The surface this nanobody covered was an exposed strand, a neighbouring helix and the loops around them, on uroporphyrinogen-III C-methyltransferase from Betaproteobacteria. Nothing here was measured: every structure and every effect on binding was predicted.

Here was the target: MASETPAVGSVCIVGAGPGPADLMTLRALNRLQQAQVVVHDRLIAEDVLALIPATARRVYVGKALGHHAVPQEEIHALLVAHARQGLRVVRLKGGDPFVFGRGGEEVLALQAAGIAFEVVPGVTAASGCSAAAGIPLTHRHLAASCVFLPGHLADAQASHDWQALARAGQTLVFYMGVQRLAQIAQALIAHGLPPDTPAAIVQDGTRPTQRVLAHPLRLLVEIAPPYGPRPGLLIVGETVRLSPSYEENAHV

And here was the starting nanobody: EVQLQASGGGLVQPGGSLRLSCAASGIIVSSYIMSWYRQAPGKQREVVATIWTSGNTNYQDSVEGRFTISRDMAKNTVYLQMNSLKPEDTAVYFCNALDTSEDAREYWGQGTQVTVSS

Here is the predicted structure of the unmutated complex.
Amino acid sequence: MASETPAVGSVCIVGAGPGPADLMTLRALNRLQQAQVVVHDRLIAEDVLALIPATARRVYVGKALGHHAVPQEEIHALLVAHARQGLRVVRLKGGDPFVFGRGGEEVLALQAAGIAFEVVPGVTAASGCSAAAGIPLTHRHLAASCVFLPGHLADAQASHDWQALARAGQTLVFYMGVQRLAQIAQALIAHGLPPDTPAAIVQDGTRPTQRVLAHPLRLLVEIAPPYGPRPGLLIVGETVRLSPSYEENAHV
Amino acid sequence: EVQLQASGGGLVQPGGSLRLSCAASGIIVSSYIMSWYRQAPGKQREVVATIWTSGNTNYQDSVEGRFTISRDMAKNTVYLQMNSLKPEDTAVYFCNALDTSEDAREYWGQGTQVTVSS
């Protein structure tokens, strides 16, 4: 049976998927089309936004360029306020709400305010981008596990277990890792990852502007374009070799 | 009684500027989340700029760098400075005040038309 109409005076935290509208789940589409208020951030594609009913209110809460970030608690207060007005609120998030989307913080705030909520999953960027780039995240004999990691490696605070990450038999996916490619590669190699381990950068995965660059990790670091503002995934592991984009030698 | 009086709309050429004003009575603008919304015919009403109770601001991507929201506590008024106007900015603009307390009251001003055409 298709999803039921959400209760008036509630919040649905909805994953929009990795890009295009046709990678949304049917439940996500159902909730979006019944929304009276849609609260969304920067990463939502225009064809997904076009699915919002004309009668719904759109509220943008994305990070202001060059300005102070809006505190997450103010976003929570806005969600709660609209729900208390008896409105069907959709909090529309890129990818999946529980995979580096801060959806858990939003759930805690809704619970604390006594607001009814639902979480609707979405195709996370790792899954969408891997499919679009032809890079399996697991594969018999090459990767028994996949590890999703933040690309932000704060110099003083974030400390991954690099020895565990530098082991064979797993696929590493660094969300927003392109900006930290050299730092991530150096840490992995210093802790024992073979420098020729296959790796890929997938920028704008699932979208027409998609770029895939797949090479041995050492070579990828040397030939990747200089750091720029384009976010993307860094995928490290033997399964990258299975991609049609994989090239052992870049100068060719 | 709460009233939000929006004004300052008009006809302007592409590249021009306008400043919208939202004079509030019956509320104190710093105690509310204050926003400017716009609505073109056949489109959803959408927020273009918000000034939060903290004083932080945020903007829709299409207007960032061109529009500036501000408030004047002494006049109890919220402004939207719109620069480098484009035909796509043509819409009715609405001032909005949202109370985030448990009463969750929300107030709308009357719309003011902004038309950008050559």

I'll number each chain sequentially, without an antibody scheme. The nanobody's framework lay along the target strand, Arg57 to Tyr60, with backbone hydrogen bonds to the target's Arg58. CDR2 met the start of the helix near the target's Glu74, and CDR3 covered its far end, out to Gln85. Each mutant was built on the running best and compared with it.

We begin in CDR3 with Glu106Asp. The glutamate formed a salt bridge with the target's Arg57 and a hydrogen bond to its Gln85. The predicted call: far worse. The mutant had no reliable docking position. Aspartate kept the charge but was one carbon shorter, so reach probably mattered here.

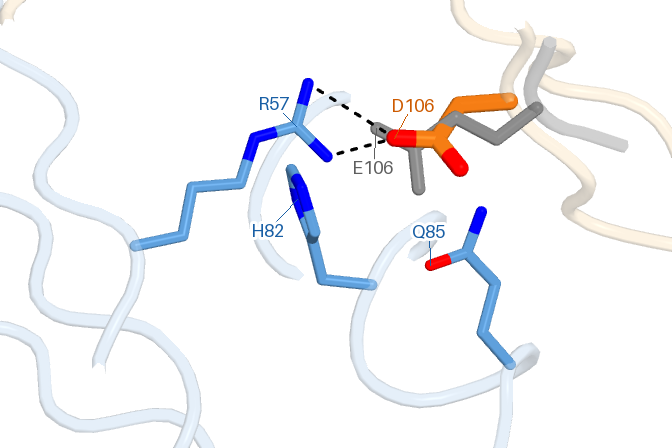
Glu106Asp beside target Arg57, His82 and Gln85, with the old side chain gray, the new one orange and target residues blue. Dashes in these pictures mark polar contacts in a single prediction; the text follows the consensus of the predictions, so the two can differ.

Next came Ser54Asn, Ser101Pro and Glu106Val. Ser54, in CDR2, hydrogen-bonded to the target's Glu74, Ser101 grazed its Arg84, and Glu106 held its Arg57 and Gln85. A note on this trio: predicted binding fell sharply, leaving no dependable complex. Valine could make neither of the glutamate's polar bonds, a plausible cause, though the other mutations may have contributed.

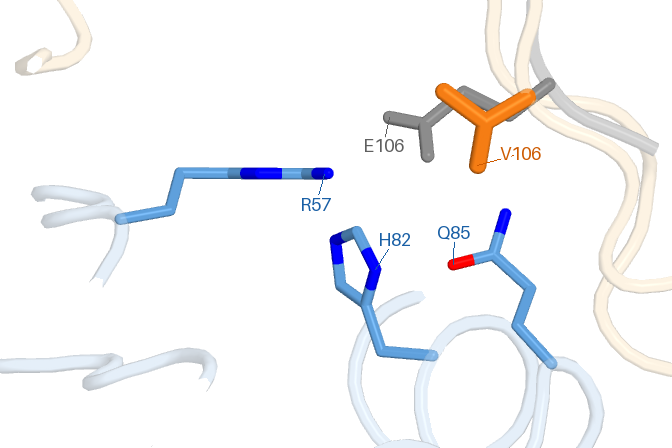
Glu106Val overlaid on the earlier pose, near target Arg57, His82 and Gln85.

Asn58Gln changed a CDR2 residue that hydrogen-bonded to the backbone of the target's Tyr60 and rested on its Val70. Engineered into the running best, it greatly loosened predicted binding, and the nanobody's placement became uncertain. The same amide on a longer arm presumably no longer fitted against the target's backbone.

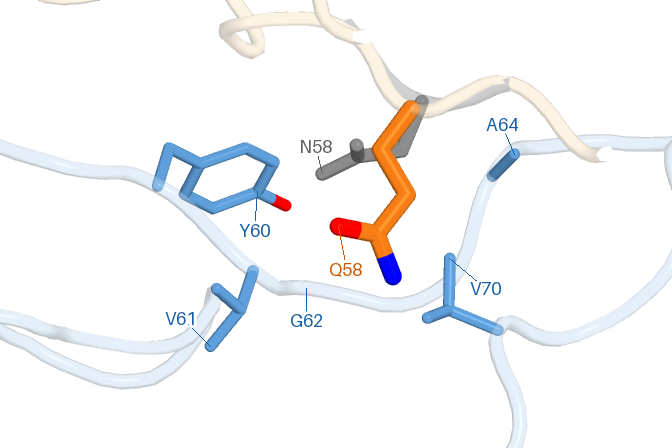
Asn58Gln overlaid on the earlier pose, near target Tyr60, Gly62 and Val70.

Then we had Ile33Val, Trp52Phe, Ser54Asp and Leu98Gly. Ile33, in CDR1, had no lasting contact. Trp52 lay against the target's Val61, Val70, Glu74 and Leu78, Ser54 bonded to that Glu74, and Leu98 covered the target's Leu78, Ala81 and His82. The computed call: far worse, with no trustworthy pose. Shrinking two hydrophobic side chains could have cost packing, and the aspartate might have repelled the target's Glu74.

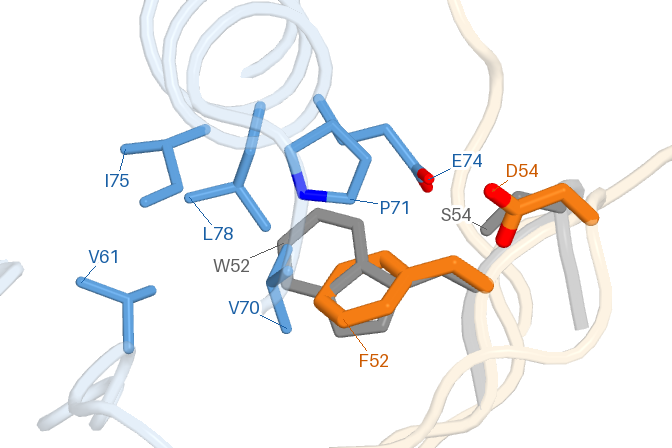
Trp52Phe and Ser54Asp overlaid on the earlier pose, near target Val61, Val70, Glu74 and Leu78.

Trp52Tyr and Ser54Lys revisited those CDR2 contacts, together with Ala104Ile. Ala104, in CDR3, touched the target's Ala81 and Arg84 and bonded through its backbone to the target's Gln85. For this combination, predicted binding dropped steeply, and no clear arrangement emerged. Lysine might have paired with the target's Glu74, but both it and isoleucine put bulk where small residues had been, while tyrosine offered less surface than tryptophan.

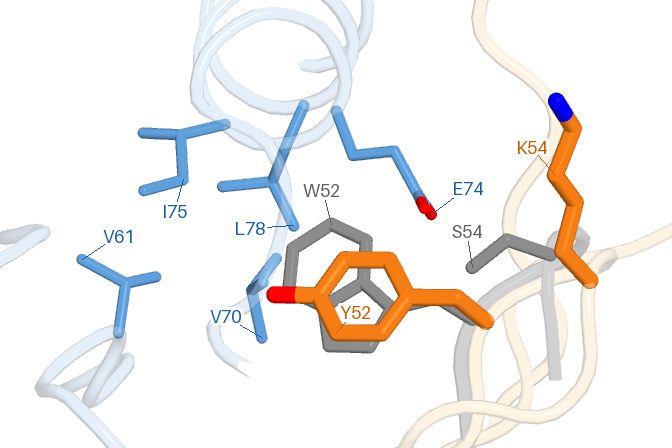
Trp52Tyr and Ser54Lys overlaid on the earlier pose, near target Val70, Glu74 and Leu78.

Another mutant carried Asn58Val, Leu98Glu, Glu102Tyr and Arg105His. Asn58 bonded to the target's backbone and Leu98 lay on its helix, while Glu102 and Arg105 just brushed its Arg84 and Gln85, respectively. Added to the running best, these severely weakened modelled binding, with no convincing docking. Losing the amide and putting a charge on a largely hydrophobic patch were both plausible causes.

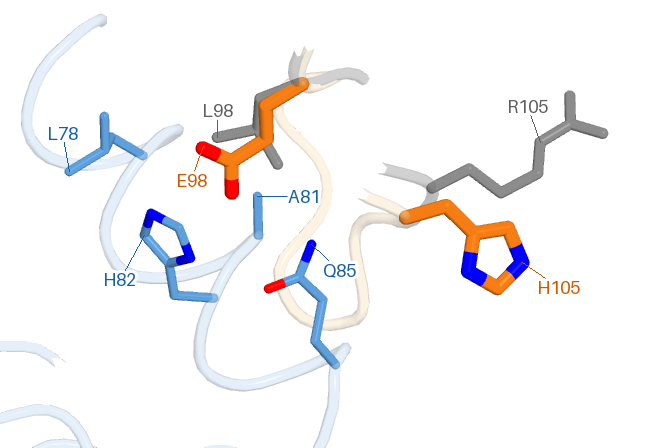
Leu98Glu and Arg105His overlaid on the earlier pose, near target Leu78, Ala81, His82 and Gln85.

Now take Trp52Met, Thr100His and Ala104Glu. Trp52 spanned the patch around the target's Val70 and Leu78, Thr100 sat on its Ala77 and Ala81, and Ala104 met the helix end. The predicted verdict: far worse, without a settled pose. Target alanines let CDR3 come close, so larger side chains may have crowded the helix, although the tryptophan's ring had gone too.

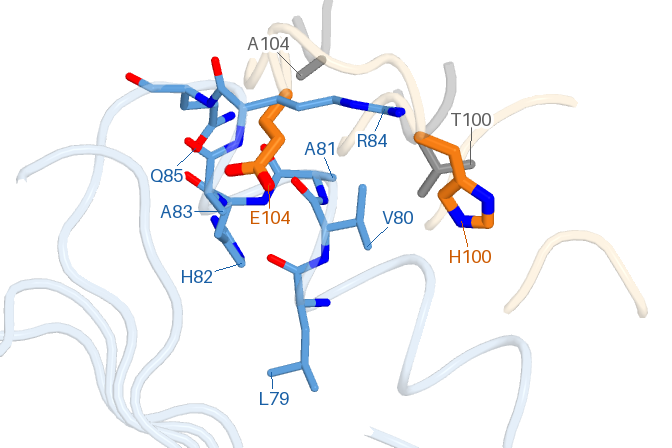
Thr100His and Ala104Glu overlaid on the earlier pose, near target Ala81, Arg84 and Gln85.

Ala104Pro came alone, replacing the alanine that touched the target's Ala81 and Arg84 and hydrogen-bonded to its Gln85. A note on this mutation: predicted binding went up, making this the running best. Proline kept the packing on Ala81 and Arg84, but the hydrogen bond disappeared, as did Trp52's contact with the target's Val61. The contacts therefore didn't explain the gain. Perhaps the ring stiffened CDR3 in a suitable shape.

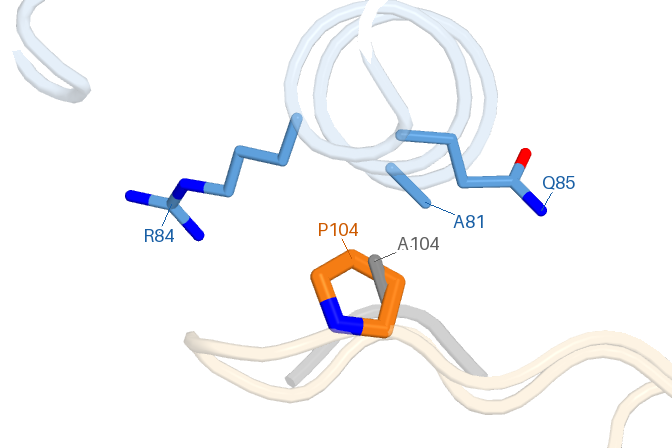
Ala104Pro beside target Ala81, Arg84 and Gln85.

Trp52Asn replaced the ring that now lay on the target's Val70, Glu74 and Leu78. Engineered into the running best, it drastically loosened predicted binding, and the complex could not be modelled with confidence. A small polar residue probably left that hydrophobic patch uncovered. The earlier phenylalanine, tyrosine and methionine mutants were consistent with a need for tryptophan's breadth, though each carried other mutations.

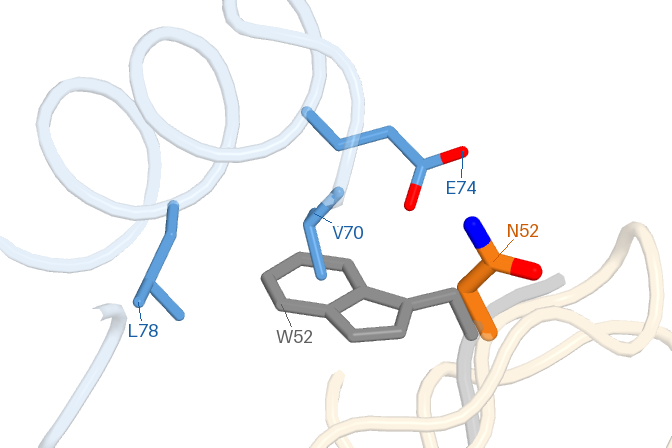
Trp52Asn overlaid on the earlier pose, near target Val70, Glu74 and Leu78.

We move to Ser54Lys, Leu98Phe, Ser101Asn and Pro104Ile. Ser54 bonded to the target's Glu74, Leu98 and Pro104 shared its Ala81, and Pro104 and, faintly, Ser101 met its Arg84. The computed call: far worse, with the docking unresolved. Every replacement was larger, which suggested crowding without identifying where.

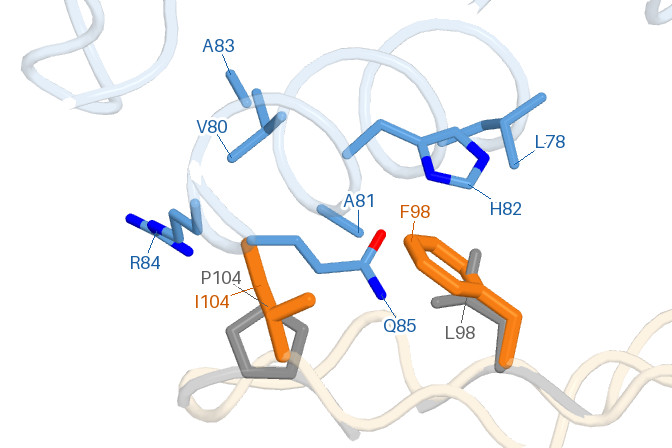
Pro104Ile and Leu98Phe overlaid on the earlier pose, near target Leu78, Ala81 and Arg84.

Asn58His, Ser101Tyr and Pro104Trp followed. In this running best, Asn58 bonded to the backbone of the target's Gly62 and touched its Val70. Ser101 skimmed the target's Arg84, and Pro104 sat on its Ala81 and Arg84. With these mutations, expected binding went far down, and no reliable pose remained. The aromatic rings may have been too big for such close quarters.

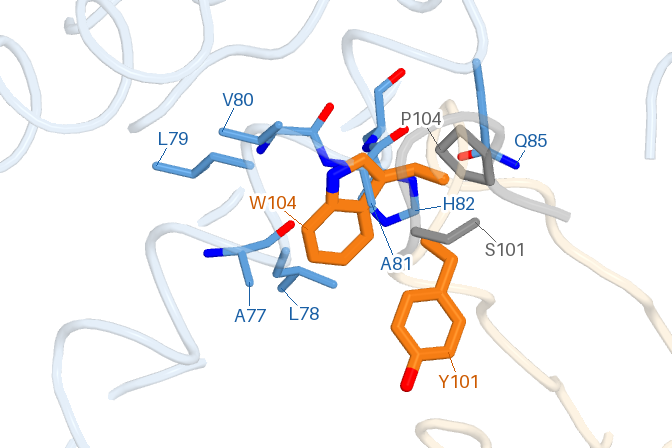
Pro104Trp and Ser101Tyr overlaid on the earlier pose, near target Leu78, Ala81 and Gln85.

Asp99Asn, Thr100Arg, Ser101Thr and Glu102Tyr rewrote a stretch of CDR3. Thr100 rested on the target's Ala77 and Ala81, while the others only grazed its Ala81 or Arg84. Built into the running best, they greatly weakened predicted binding, leaving the placement unclear. Arginine in threonine's snug spot was a likely suspect, but was not tested alone.

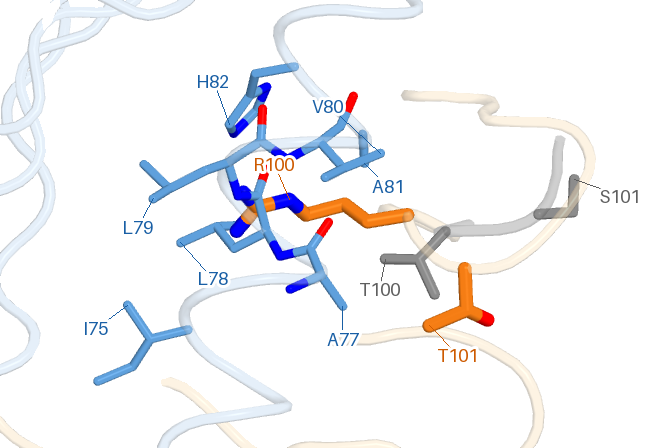
Thr100Arg and Ser101Thr overlaid on the earlier pose, near target Ala77, Leu78 and Ala81.

Consider Ile28Thr, Val29Leu and Asn56Ser. The two CDR1 residues had no lasting target contact, and Asn56, in CDR2, lightly touched the target's Pro71 and Glu74. The predicted call: better, so all three were carried forward. The new residues made no more contact than the old. However, the nanobody's Thr53 gained side-chain and backbone hydrogen bonds to the target's Glu74, and Trp52 regained the target's Val61. CDR2 may have settled more closely, though no single mutation could be credited.

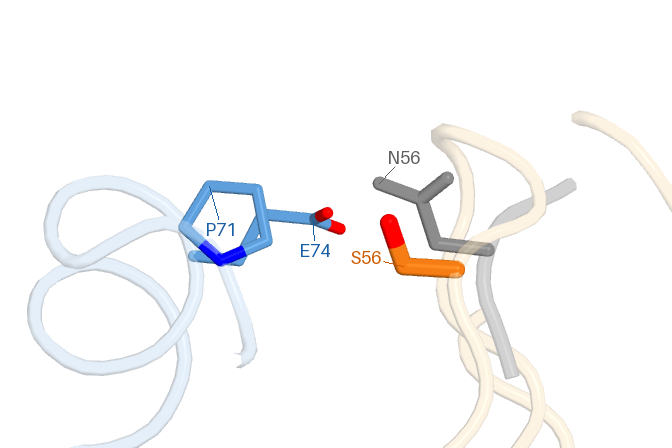
Asn56Ser beside target Pro71 and Glu74.

Then came Thr53Ser, Ser54Lys, Asn58Tyr and Pro104Thr. Thr53 and Ser54 both bonded to the target's Glu74, Asn58 held its Tyr60 backbone and Val70, and Pro104 met its Ala81 and Arg84. A note on this set: modelled binding plunged, with no credible complex. It may have disturbed both of CDR2's polar anchors, and it also removed the proline's rigidity.

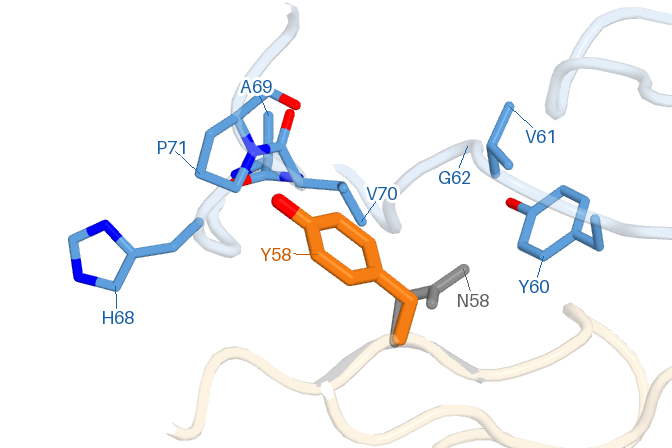
Asn58Tyr overlaid on the earlier pose, near target Tyr60, Gly62 and Val70.

Ser31Arg, Ile33Gln and Arg105Ser changed peripheral positions. Only Ile33 reached the target, glancing off its Leu78. Engineered into the running best, they loosened predicted binding, and were not kept. Gln33 still only brushed Leu78, the other two made no lasting contact, and the nanobody's Asn58 switched its hydrogen bond from the target's Tyr60 backbone to that of Gly62. These small shifts offered no clear explanation.

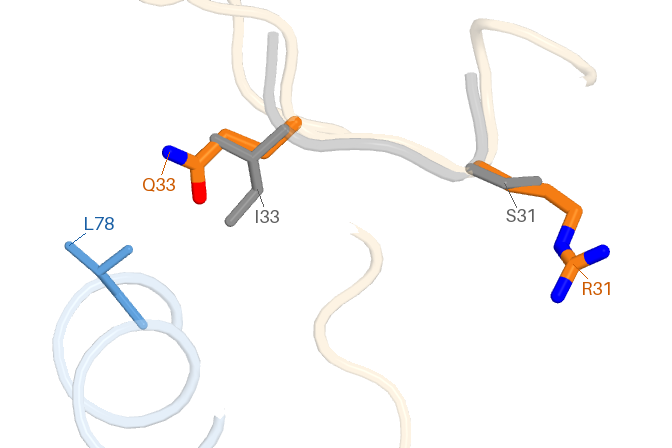
Ile33Gln and Ser31Arg, with target Leu78.

Ser31Arg and Ile33Gln appeared again, now with Tyr59Val and Asp103Pro. Ile33 grazed the target's Leu78 and Tyr59 its Tyr60, while Ser31 and Asp103 had no lasting contact. The computed call: better, and this became the running best. Gln33 now hydrogen-bonded to the backbone of the target's Glu74, and Ser54 added a bond to that residue through its own backbone. The nanobody's Asp61 and Glu102 gained packing on the target's Arg42 and Arg84, respectively, while Glu106 lost its packing on the target's Gln85. Val59 touched only lightly, and Arg31 and Pro103 stayed clear.

The shared CDR1 pair thus fared differently in different company. A second proline may have steadied CDR3, but Val59 or keeping Arg105 could equally have mattered.

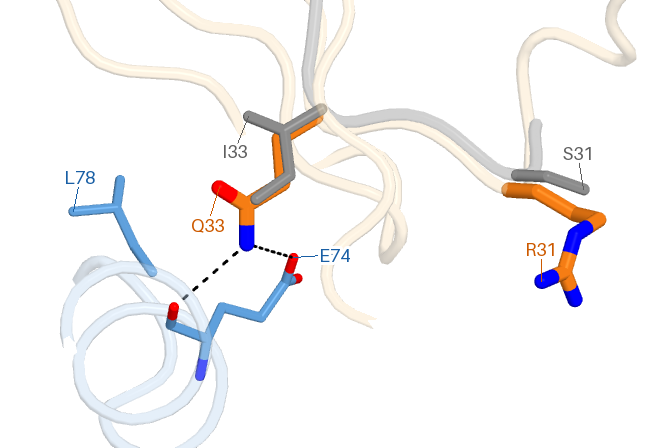
Ile33Gln and Ser31Arg, with target Glu74 and Leu78.

Asn58Phe replaced the amide that bonded to the target's Tyr60 backbone and lay against its Val70. For this mutation, predicted binding went sharply down, with no dependable pose. Phenylalanine could not make that hydrogen bond. Together with the glutamine result, this suggested that the site needed both asparagine's polarity and its compact size.

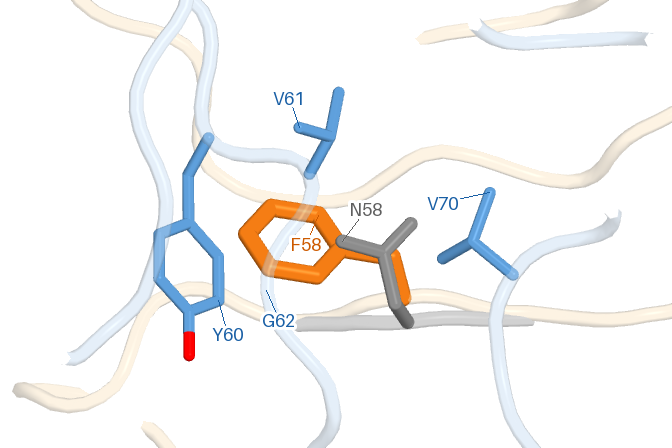
Asn58Phe overlaid on the earlier pose, near target Tyr60, Gly62 and Val70.

The overall best therefore carried Ile28Thr, Val29Leu, Ser31Arg, Ile33Gln, Asn56Ser, Tyr59Val, Asp103Pro and Ala104Pro. It was predicted to bind far better than the start, with a confidently modelled interface.

Here was its sequence: EVQLQASGGGLVQPGGSLRLSCAASGITLSRYQMSWYRQAPGKQREVVATIWTSGSTNVQDSVEGRFTISRDMAKNTVYLQMNSLKPEDTAVYFCNALDTSEPPREYWGQGTQVTVSS

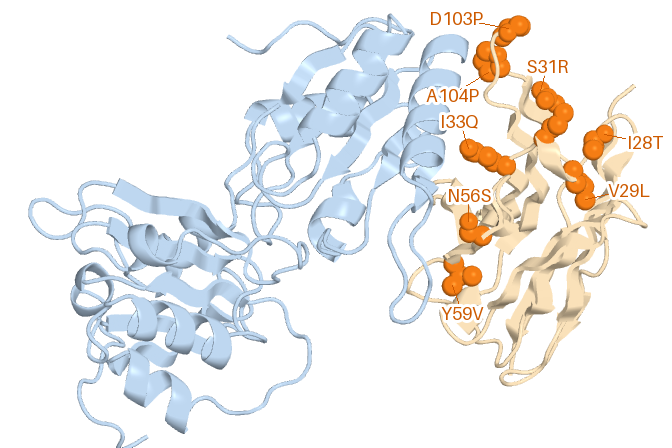
The final complex, with the target pale blue, the nanobody pale orange and side chains that differ from the start as orange spheres.

So what did this target want? The predictions favored a framework paired with its strand through the nanobody's Arg45 and Val47, with Glu46 facing the target's Arg58, and Asp61 and Glu64 facing its Arg42, although those positions were never mutated. In CDR2 they favored broad Trp52 over the hydrophobic patch, compact Asn58 against the target's backbone, and the small hydroxyl residues Thr53 and Ser54 at the target's Glu74, joined by Gln33 from CDR1. In CDR3 they favored modest side chains along the helix, namely Leu98, Thr100 and Pro104, with Glu102 at the target's Arg84 and full-length Glu106 reaching its Arg57 and Gln85.

The clearest things to avoid were shortening Glu106, enlarging Asn58 and swapping Trp52 for a small polar residue. Bulk or charge at the nanobody's positions 54, 98, 100 and 104 also looked unfavorable, though only in combinations. The predicted gains came from a proline in CDR3 and from mutations around the rim that left the main anchors in place.